# Designing a minibinder for a bacterial plasmid stabilization protein

A leucine projects from a helix at the centre of this binding site, offering a nonpolar surface in a neighbourhood ringed by charged residues. It belongs to the target, a bacterial plasmid stabilization protein, whose partner here is a helical minibinder of 82 residues. Nothing below rests on binding measurements; all structures and effects are predicted.

Target sequence: MKTVRSLRPAELEMLDAARYYELQAPALGADFLNRIDSAVQDIATHPAGWPVVRHNIRRRLVHRFPYALLYRVDPDEIVVLATLHLRRHPDYWIDRV

Starting binder: EEELKRAYAREFVRRLEEAKRAGAISPEAARSLEKFIRLFRFFAALYPSPETSLLLLELFEAMFRDLLRAAKEEAREARARQ

Co-folded model of the target and the binder:
């Protein structure tokens, strides 16, 4: 299993989303983070398991929430570049590459 | 630092164990809160950025507090319905 690391913008996006959902209903932010955890575990186990969308960047949907993880597979690690809301412009993250 | 993350985890465990001993939450809610504490440890290790560590800690504390309060209220309501 490869080590997973997140860029700071991706960390902030994840935390902002989790806080938003928890304000909507008790435990909804926790449920979001559970789904992120599952997605990260899947990516760590199967790094090439999801489609390339741009350059060497892959996208895996987060179940039940309108989010995806954008990630790159490097030789020694996996780097999460974004915790992407699916209604944002698809290229807002391109300067992070 | 890692010491602060461990202190938060210890406090979550302490509060959960107090609620269990007091009979204030159901066994099912206790298991859900134990899973939440494991989730906290996972994200604390996954996102080690110093600048986001405090935000992570504050978010998880708020979520834990809300989950524990809800579990206590559910147990109280379940007893009242019986």
């Amino acid at each position: 299993m490869k080590t997973v690391r997140s860029l700071r913008p991706a960390e902030l996006e994840m935390l902002d989303a989790a806080r938003y959902y928890e304000l909507q209903a008790p435990a909804l932010g926790a449920d979001f983070l559970n789904r992120i955890d599952s997605a990260v575990q899947d990516i760590a186990t199967h790094p090439a398991g999801w489609p390339v969308v741009r350059h060497n960047i892959r996208r895996r949907l987060v179940h039940r929430f309108p989010y995806a993880l954008l990630y790159r597979v490097d030789p020694d690690e996996i780097v999460v570049l974004a915790t992407l809301h699916l209604r944002r412009h698809p290229d807002y993250w391109i300067d992070r590459v | 630092e890692e010491e602060l993350k461990r202190a938060y985890a210890r406090e979550f465990v302490r509060r959960l164990e107090e609620a269990k001993r007091a009979g204030a939450i159901s066994p099912e809610a206790a298991r859900s809160l134990e899973k939440f504490i494991r989730l906290f440890r996972f994200f604390a290790a996954l996102y080690p950025s110093p600048e986001t560590s405090l935000l992570l800690l504050e978010l998880f504390e708020a979520m834990f507090r809300d989950l524990l309060r809800a579990a206590k209220e559910e147990a109280r309501e379940a007893r009242a319905r019986q």

The central leucine is target Leu33. The binder approaches it with Leu39 and Phe43 from helix 2, and with Phe60 and Met63 from helix 3. The loop between these helices lies near target Ser6 and Glu11. Each mutant is made from, and compared with, the working design, meaning the best sequence up to that point.

## 1. Met63Arg

Met63Arg is predicted to destabilize the complex severely. In binder helix 3, Met63 rests against target Glu22, Gly29, Ala30 and Leu33. With arginine, no reliable binding arrangement emerges, so there are no new contacts to read. Although Glu22 might seem a natural partner, a charged group is probably costly in this largely nonpolar spot.

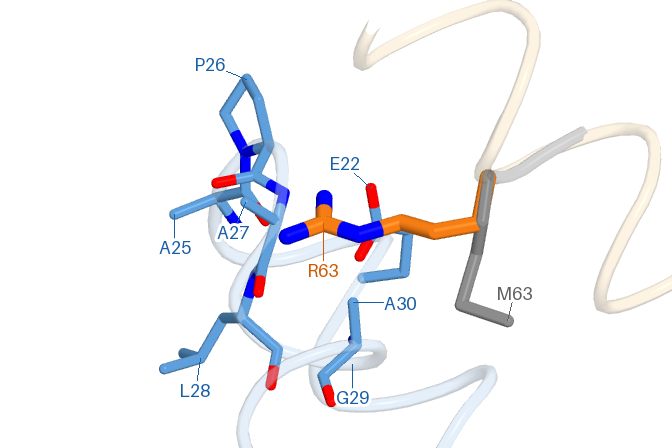
Met63Arg is laid onto the earlier design's pose, with the old side chain gray, the new one orange, and target residues including Glu22, Gly29 and Ala30 blue. Each close-up shows one of several predicted models, with close polar atoms joined by dashes; the discussion ignores those that don't recur across predictions.

## 2. Met63Tyr

Met63Tyr is also predicted to destabilize the complex greatly, and again the binder cannot be placed with confidence. Methionine is slender and flexible, whereas tyrosine has a rigid ring with a polar tip. Both replacements suggest that the surface around target Gly29 and Ala30 prefers an adaptable, nonpolar partner. Met63 stays.

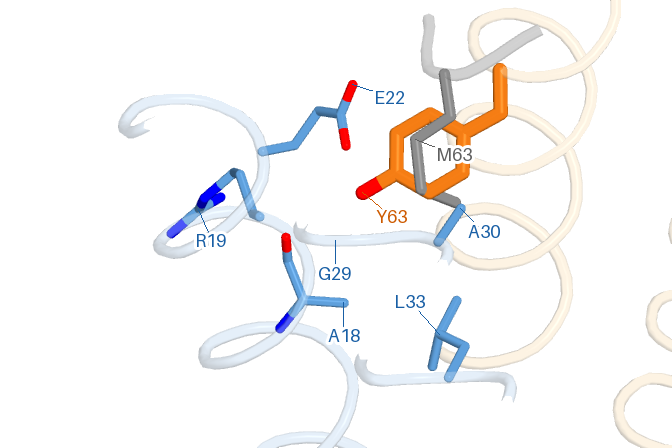
Met63Tyr is shown with target Glu22, Gly29, Ala30 and Leu33.

## 3. Tyr47Phe + Ala70Arg

Together, Tyr47Phe + Ala70Arg are predicted to stabilize the complex strongly. In the binder loop, Tyr47 lay against target Ser6, Glu11 and Met14; Phe47 exchanges Ser6 for Leu15. In helix 3, Ala70 had no lasting contact, while Arg70 reaches target Pro26. Binder Leu46 also gains contacts with target Arg5 and Met14 and a backbone hydrogen bond to Ser6, though binder Phe43, Met63 and Leu67 give up some contact.

Removing the hydroxyl may let the ring settle on a more hydrophobic patch, but the two changes cannot be credited separately. Both enter the working design.

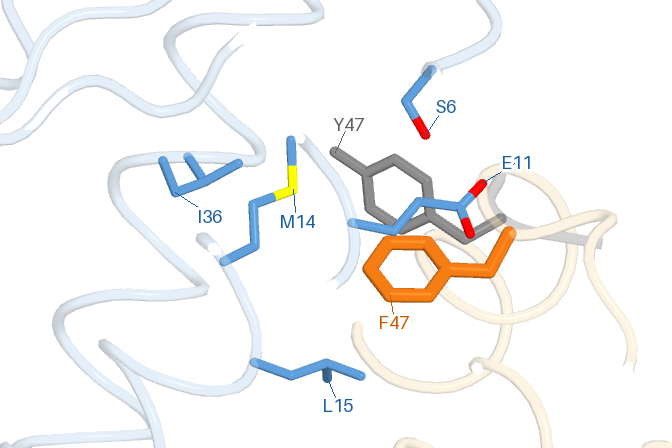
Tyr47Phe is shown with target Ser6, Glu11, Met14 and Leu15.

## 4. Leu39Val + Phe43Val

The prediction for Leu39Val + Phe43Val is a destabilized complex. Both positions lie in binder helix 2. Val39 retains target Leu33 and Asn34 but no longer reaches Asp37, and Val43 retains Leu33 but loses Ile36. The hydrogen bond from binder Leu46 to target Ser6 also disappears. Shorter side chains probably leave the interface underfilled, and valine's branching is less suited to a helix.

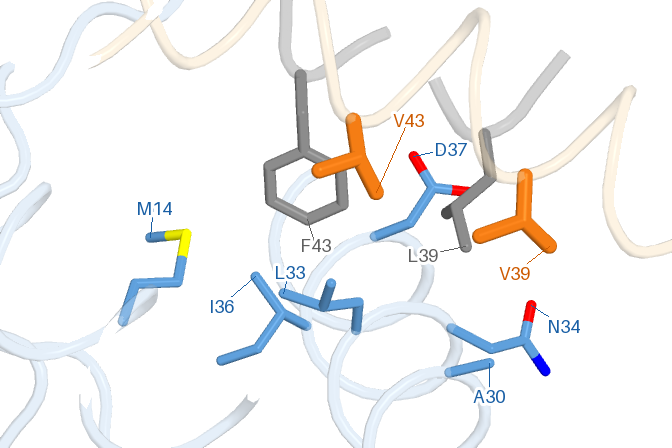
Leu39Val + Phe43Val appear beside target Leu33, Asn34, Ile36 and Asp37.

## 5. Phe43Glu + Arg70Phe

Phe43Glu + Arg70Phe is predicted to destabilize the complex by a wide margin. Glu43 still touches target Leu33, but it loses Ile36 and brings a negative charge close to Asp37. Phe70 does not keep the arginine's contact with target Pro26. A carboxylate in a hydrophobic site, beside another acid, is a plausible cause, although the change at position 70 may contribute.

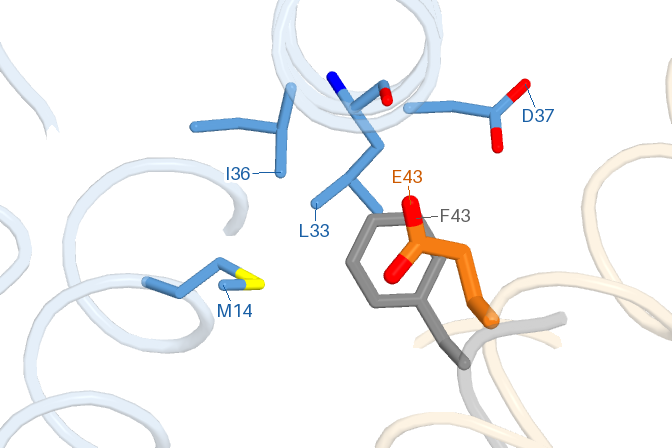
Phe43Glu is drawn with target Met14, Leu33, Ile36 and Asp37.

## 6. Leu46His + Glu51Gln

Combining Leu46His + Glu51Gln is predicted to destabilize the complex. At the end of binder helix 2, Leu46 covered target Met14 and the strand residues Val4, Arg5 and Ser6. Histidine only grazes Val4 and Glu11. In helix 3, Glu51 formed a salt bridge with target Arg8, which neutral glutamine cannot reproduce. Lost packing, lost charge pairing or both could account for the result.

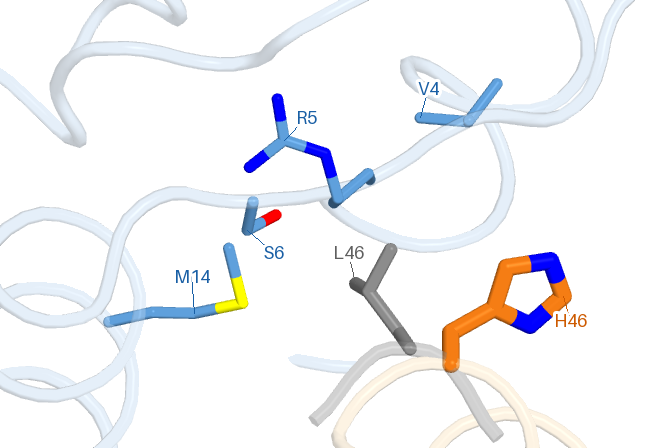
Leu46His is shown alongside target Val4, Arg5, Ser6 and Met14.

## 7. Phe47Ser

A large destabilization is predicted for Phe47Ser. The ring spanned target Glu11, Met14 and Leu15, whereas serine hardly reaches Glu11. Nearby hydrogen bonds vanish too, from binder Leu46 to target Ser6 and from binder Ser49 to target Glu11. This single change suggests that the ring both covers hydrophobic surface and holds its neighbours in position.

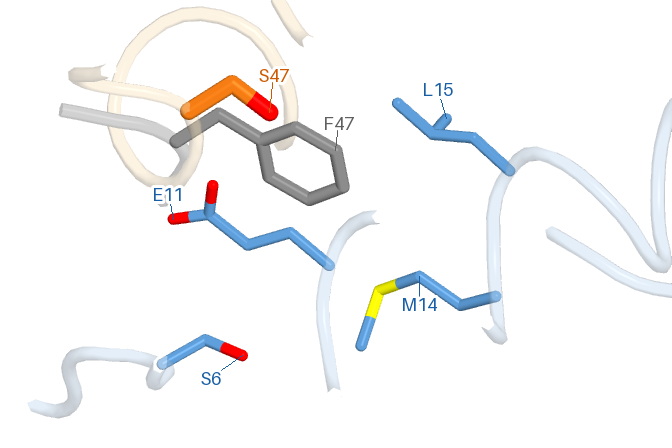
Phe47Ser appears with target Ser6, Glu11, Met14 and Leu15.

## 8. Glu1Met

Glu1Met is predicted to stabilize the complex. Neither residue makes a persistent target contact from the binder's N terminus, and the only difference at the interface is the loss of the hydrogen bond between binder Ser49 and target Glu11. The contacts do not explain the gain. Met1 joins Phe47 and Arg70 in the working design.

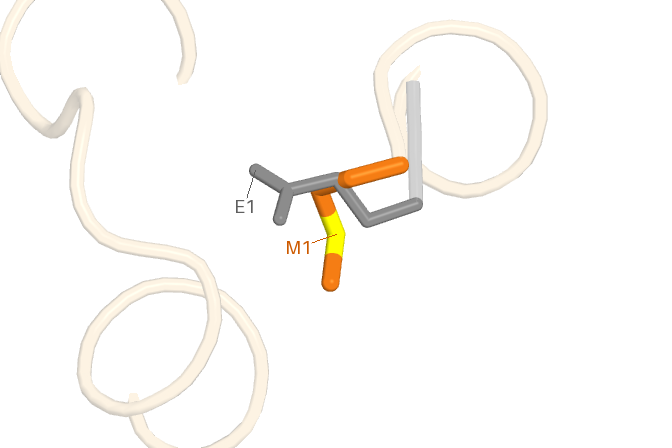
Glu1Met is shown with no target residue near enough to draw.

## 9. Leu55Glu

With Leu55Glu, predicted stability is essentially unchanged. This helix 3 position touches target Leu15 with either side chain, and glutamate adds a salt bridge to Arg19. The attraction may be offset by the cost of stripping water from the charges, or by poorer nonpolar packing. An added contact is not necessarily a net gain, and Leu55 stays.

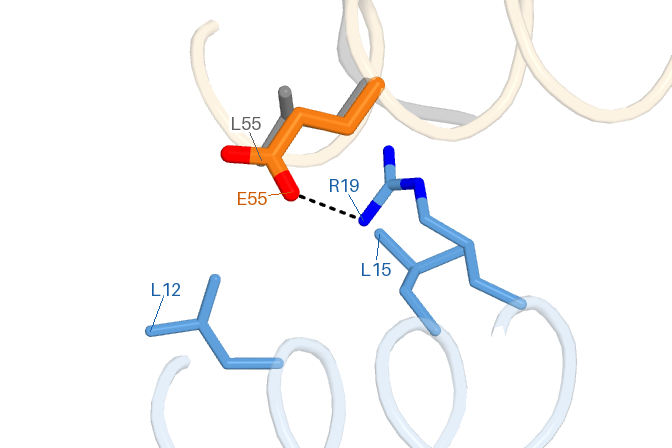
Leu55Glu is drawn near target Leu12, Leu15 and Arg19.

## 10. Leu39Gly

On its own, Leu39Gly is predicted to destabilize the complex. Leucine lay across target Leu33, Asn34 and Asp37, while glycine keeps only a faint contact with Asp37. Binder Phe43 now reaches Asp37, apparently without making up the loss. Glycine probably leaves a gap, and its flexible backbone may loosen helix 2.

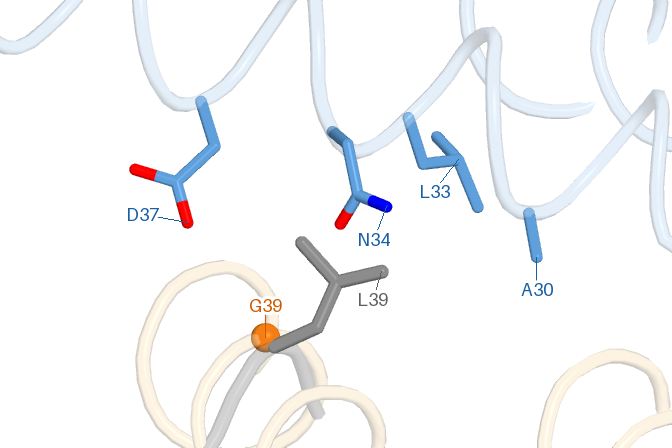
Leu39Gly is shown opposite target Ala30, Leu33, Asn34 and Asp37.

## 11. Leu39Phe + Leu56Pro

The pair Leu39Phe + Leu56Pro is predicted to destabilize the complex. Phe39 trades target Asn34 for Ile36, Pro56 keeps the contact with target Leu15, and the binder shifts. Binder Arg38 gains a salt bridge to target Asp37, but binder Phe42 leaves Asp37 and Val40, and Phe43 leaves Leu33. The larger ring may push the binder aside, or proline may distort helix 3; this mutant cannot distinguish the two.

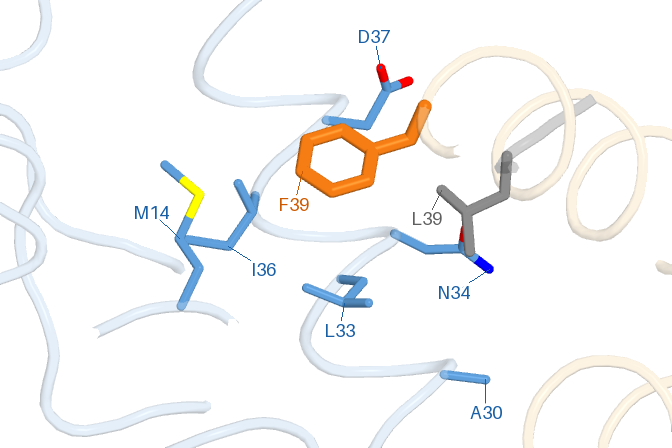
Leu39Phe appears among target Leu33, Asn34, Ile36 and Asp37.

## 12. Phe42Trp

For Phe42Trp, the predicted effect is destabilizing. From helix 2, either ring meets target Asp37 and Val40, so the extra bulk finds no new partner. Binder Phe43 gains target Met14, while binder Leu46 loses its backbone hydrogen bond to Ser6. The larger indole may nudge the end of the helix away from the target strand.

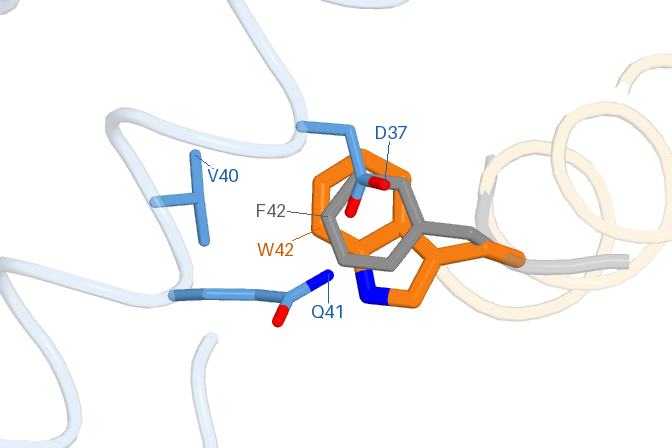
Phe42Trp is shown with target Asp37, Val40 and Gln41.

## 13. Phe43Tyr

Phe43Tyr is predicted to destabilize the complex. The ring keeps its contacts with target Leu33 and Ile36, and the hydroxyl adds a hydrogen bond to the Leu33 backbone. Contacts alone therefore do not explain the loss, though burying the hydroxyl may cost more than the bond returns. The mutants containing Val43 and Glu43 are likewise consistent with a preference for a large, nonpolar side chain.

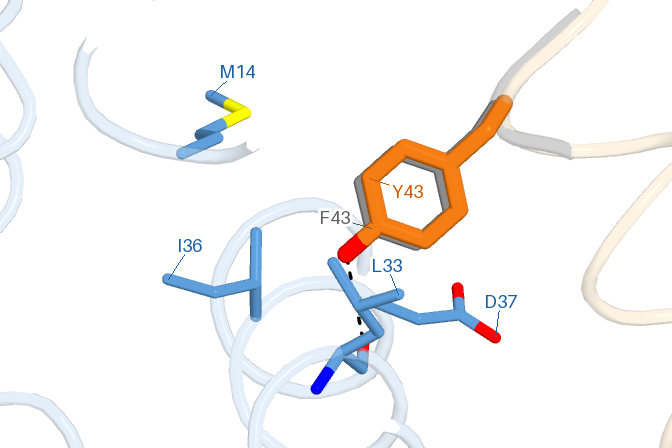
Phe43Tyr is drawn beside target Met14, Leu33, Ile36 and Asp37.

## 14. Asp66Ser

Asp66Ser is predicted to leave stability about where it was. In binder helix 3, Asp66 sits near target Glu22, another negative charge. Serine removes that pairing and only brushes Glu22. The repulsion was perhaps already weak, as it often is when water screens the charges. Asp66 is retained.

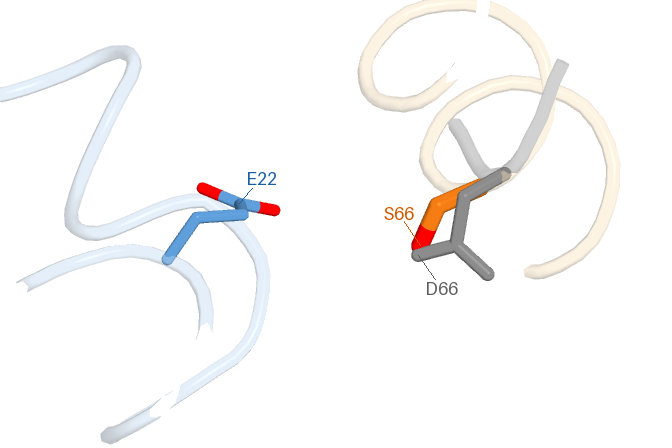
Asp66Ser is shown with target Glu22.

## 15. Pro48Thr

The change Pro48Thr is predicted to stabilize the complex. In the binder loop, proline made only glancing contact with target Ser6 and Glu11. Thr48 forms a backbone hydrogen bond to Glu11, and binder Ser49 now rests against target Arg8. Proline lacks an amide hydrogen, so the benefit may come more from restoring a backbone donor than from threonine's side chain. Thr48 is carried forward.

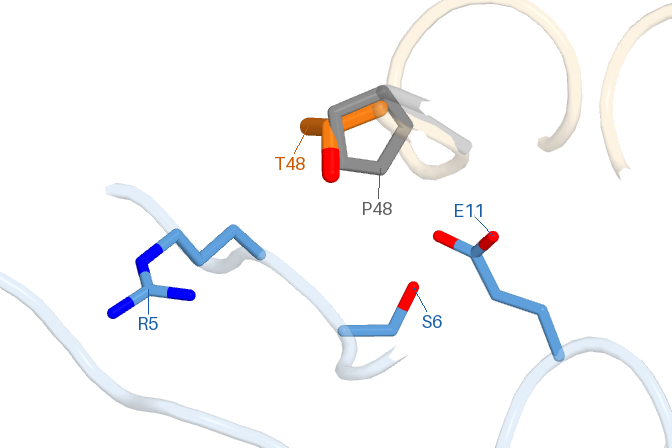
Pro48Thr appears with target Arg5, Ser6 and Glu11.

## 16. Thr48His + Ser49Lys

Thr48His + Ser49Lys is predicted to be roughly neutral for stability. His48 loses the backbone hydrogen bond and only skims target Arg5 and Glu11. Lys49 keeps the contact with target Arg8 and adds contact with Leu7, a hydrogen bond to the Ser6 backbone and a salt bridge with Glu11. Gains at one loop position may cancel losses at the other. Neither change is kept.

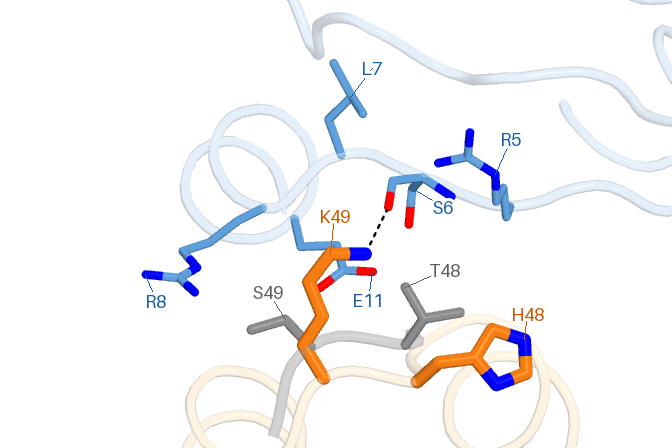
Thr48His + Ser49Lys are shown with target Arg5, Ser6, Leu7, Arg8 and Glu11.

## The resulting design

The best design in the series carries Glu1Met + Tyr47Phe + Pro48Thr + Ala70Arg. It is predicted to form a far more stable complex than the starting binder, and its interface is modelled with confidence.

Final binder: MEELKRAYAREFVRRLEEAKRAGAISPEAARSLEKFIRLFRFFAALFTSPETSLLLLELFEAMFRDLLRRAKEEAREARARQ

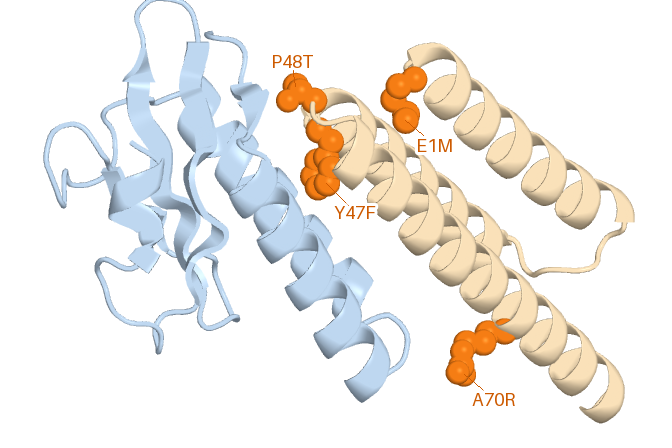
The whole final complex is shown with the target pale blue, the binder pale orange, and side chains that differ from the start as orange spheres.

## What this target wants from a binder

The predictions favor closely fitted nonpolar side chains. On binder helix 2, Leu39 and Phe43 cover the region around target Leu33, Phe42 meets Val40, and Leu46 lies along the target strand. In the loop, they favor Phe47 against target Met14 and Leu15, and a residue at position 48 whose backbone can hydrogen bond to Glu11. On helix 3, flexible Met63 suits the surface at target Ala30, while Leu55 and Leu56 cover Leu15. Arg70 reaches target Pro26, but its separate value is unknown, and the predicted benefit of Met1 is unexplained.

The predictions argue against arginine or tyrosine at binder position 63, serine at 47, glycine at 39, tryptophan at 42 and polar groups at 43. Paired changes also cast doubt on valine at 39 and 43, phenylalanine at 39, histidine at 46 and proline within helix 3. Adjusting charges near target Arg19 and Glu22 makes little predicted difference, so the fit of the hydrophobic core and the loop deserves attention first.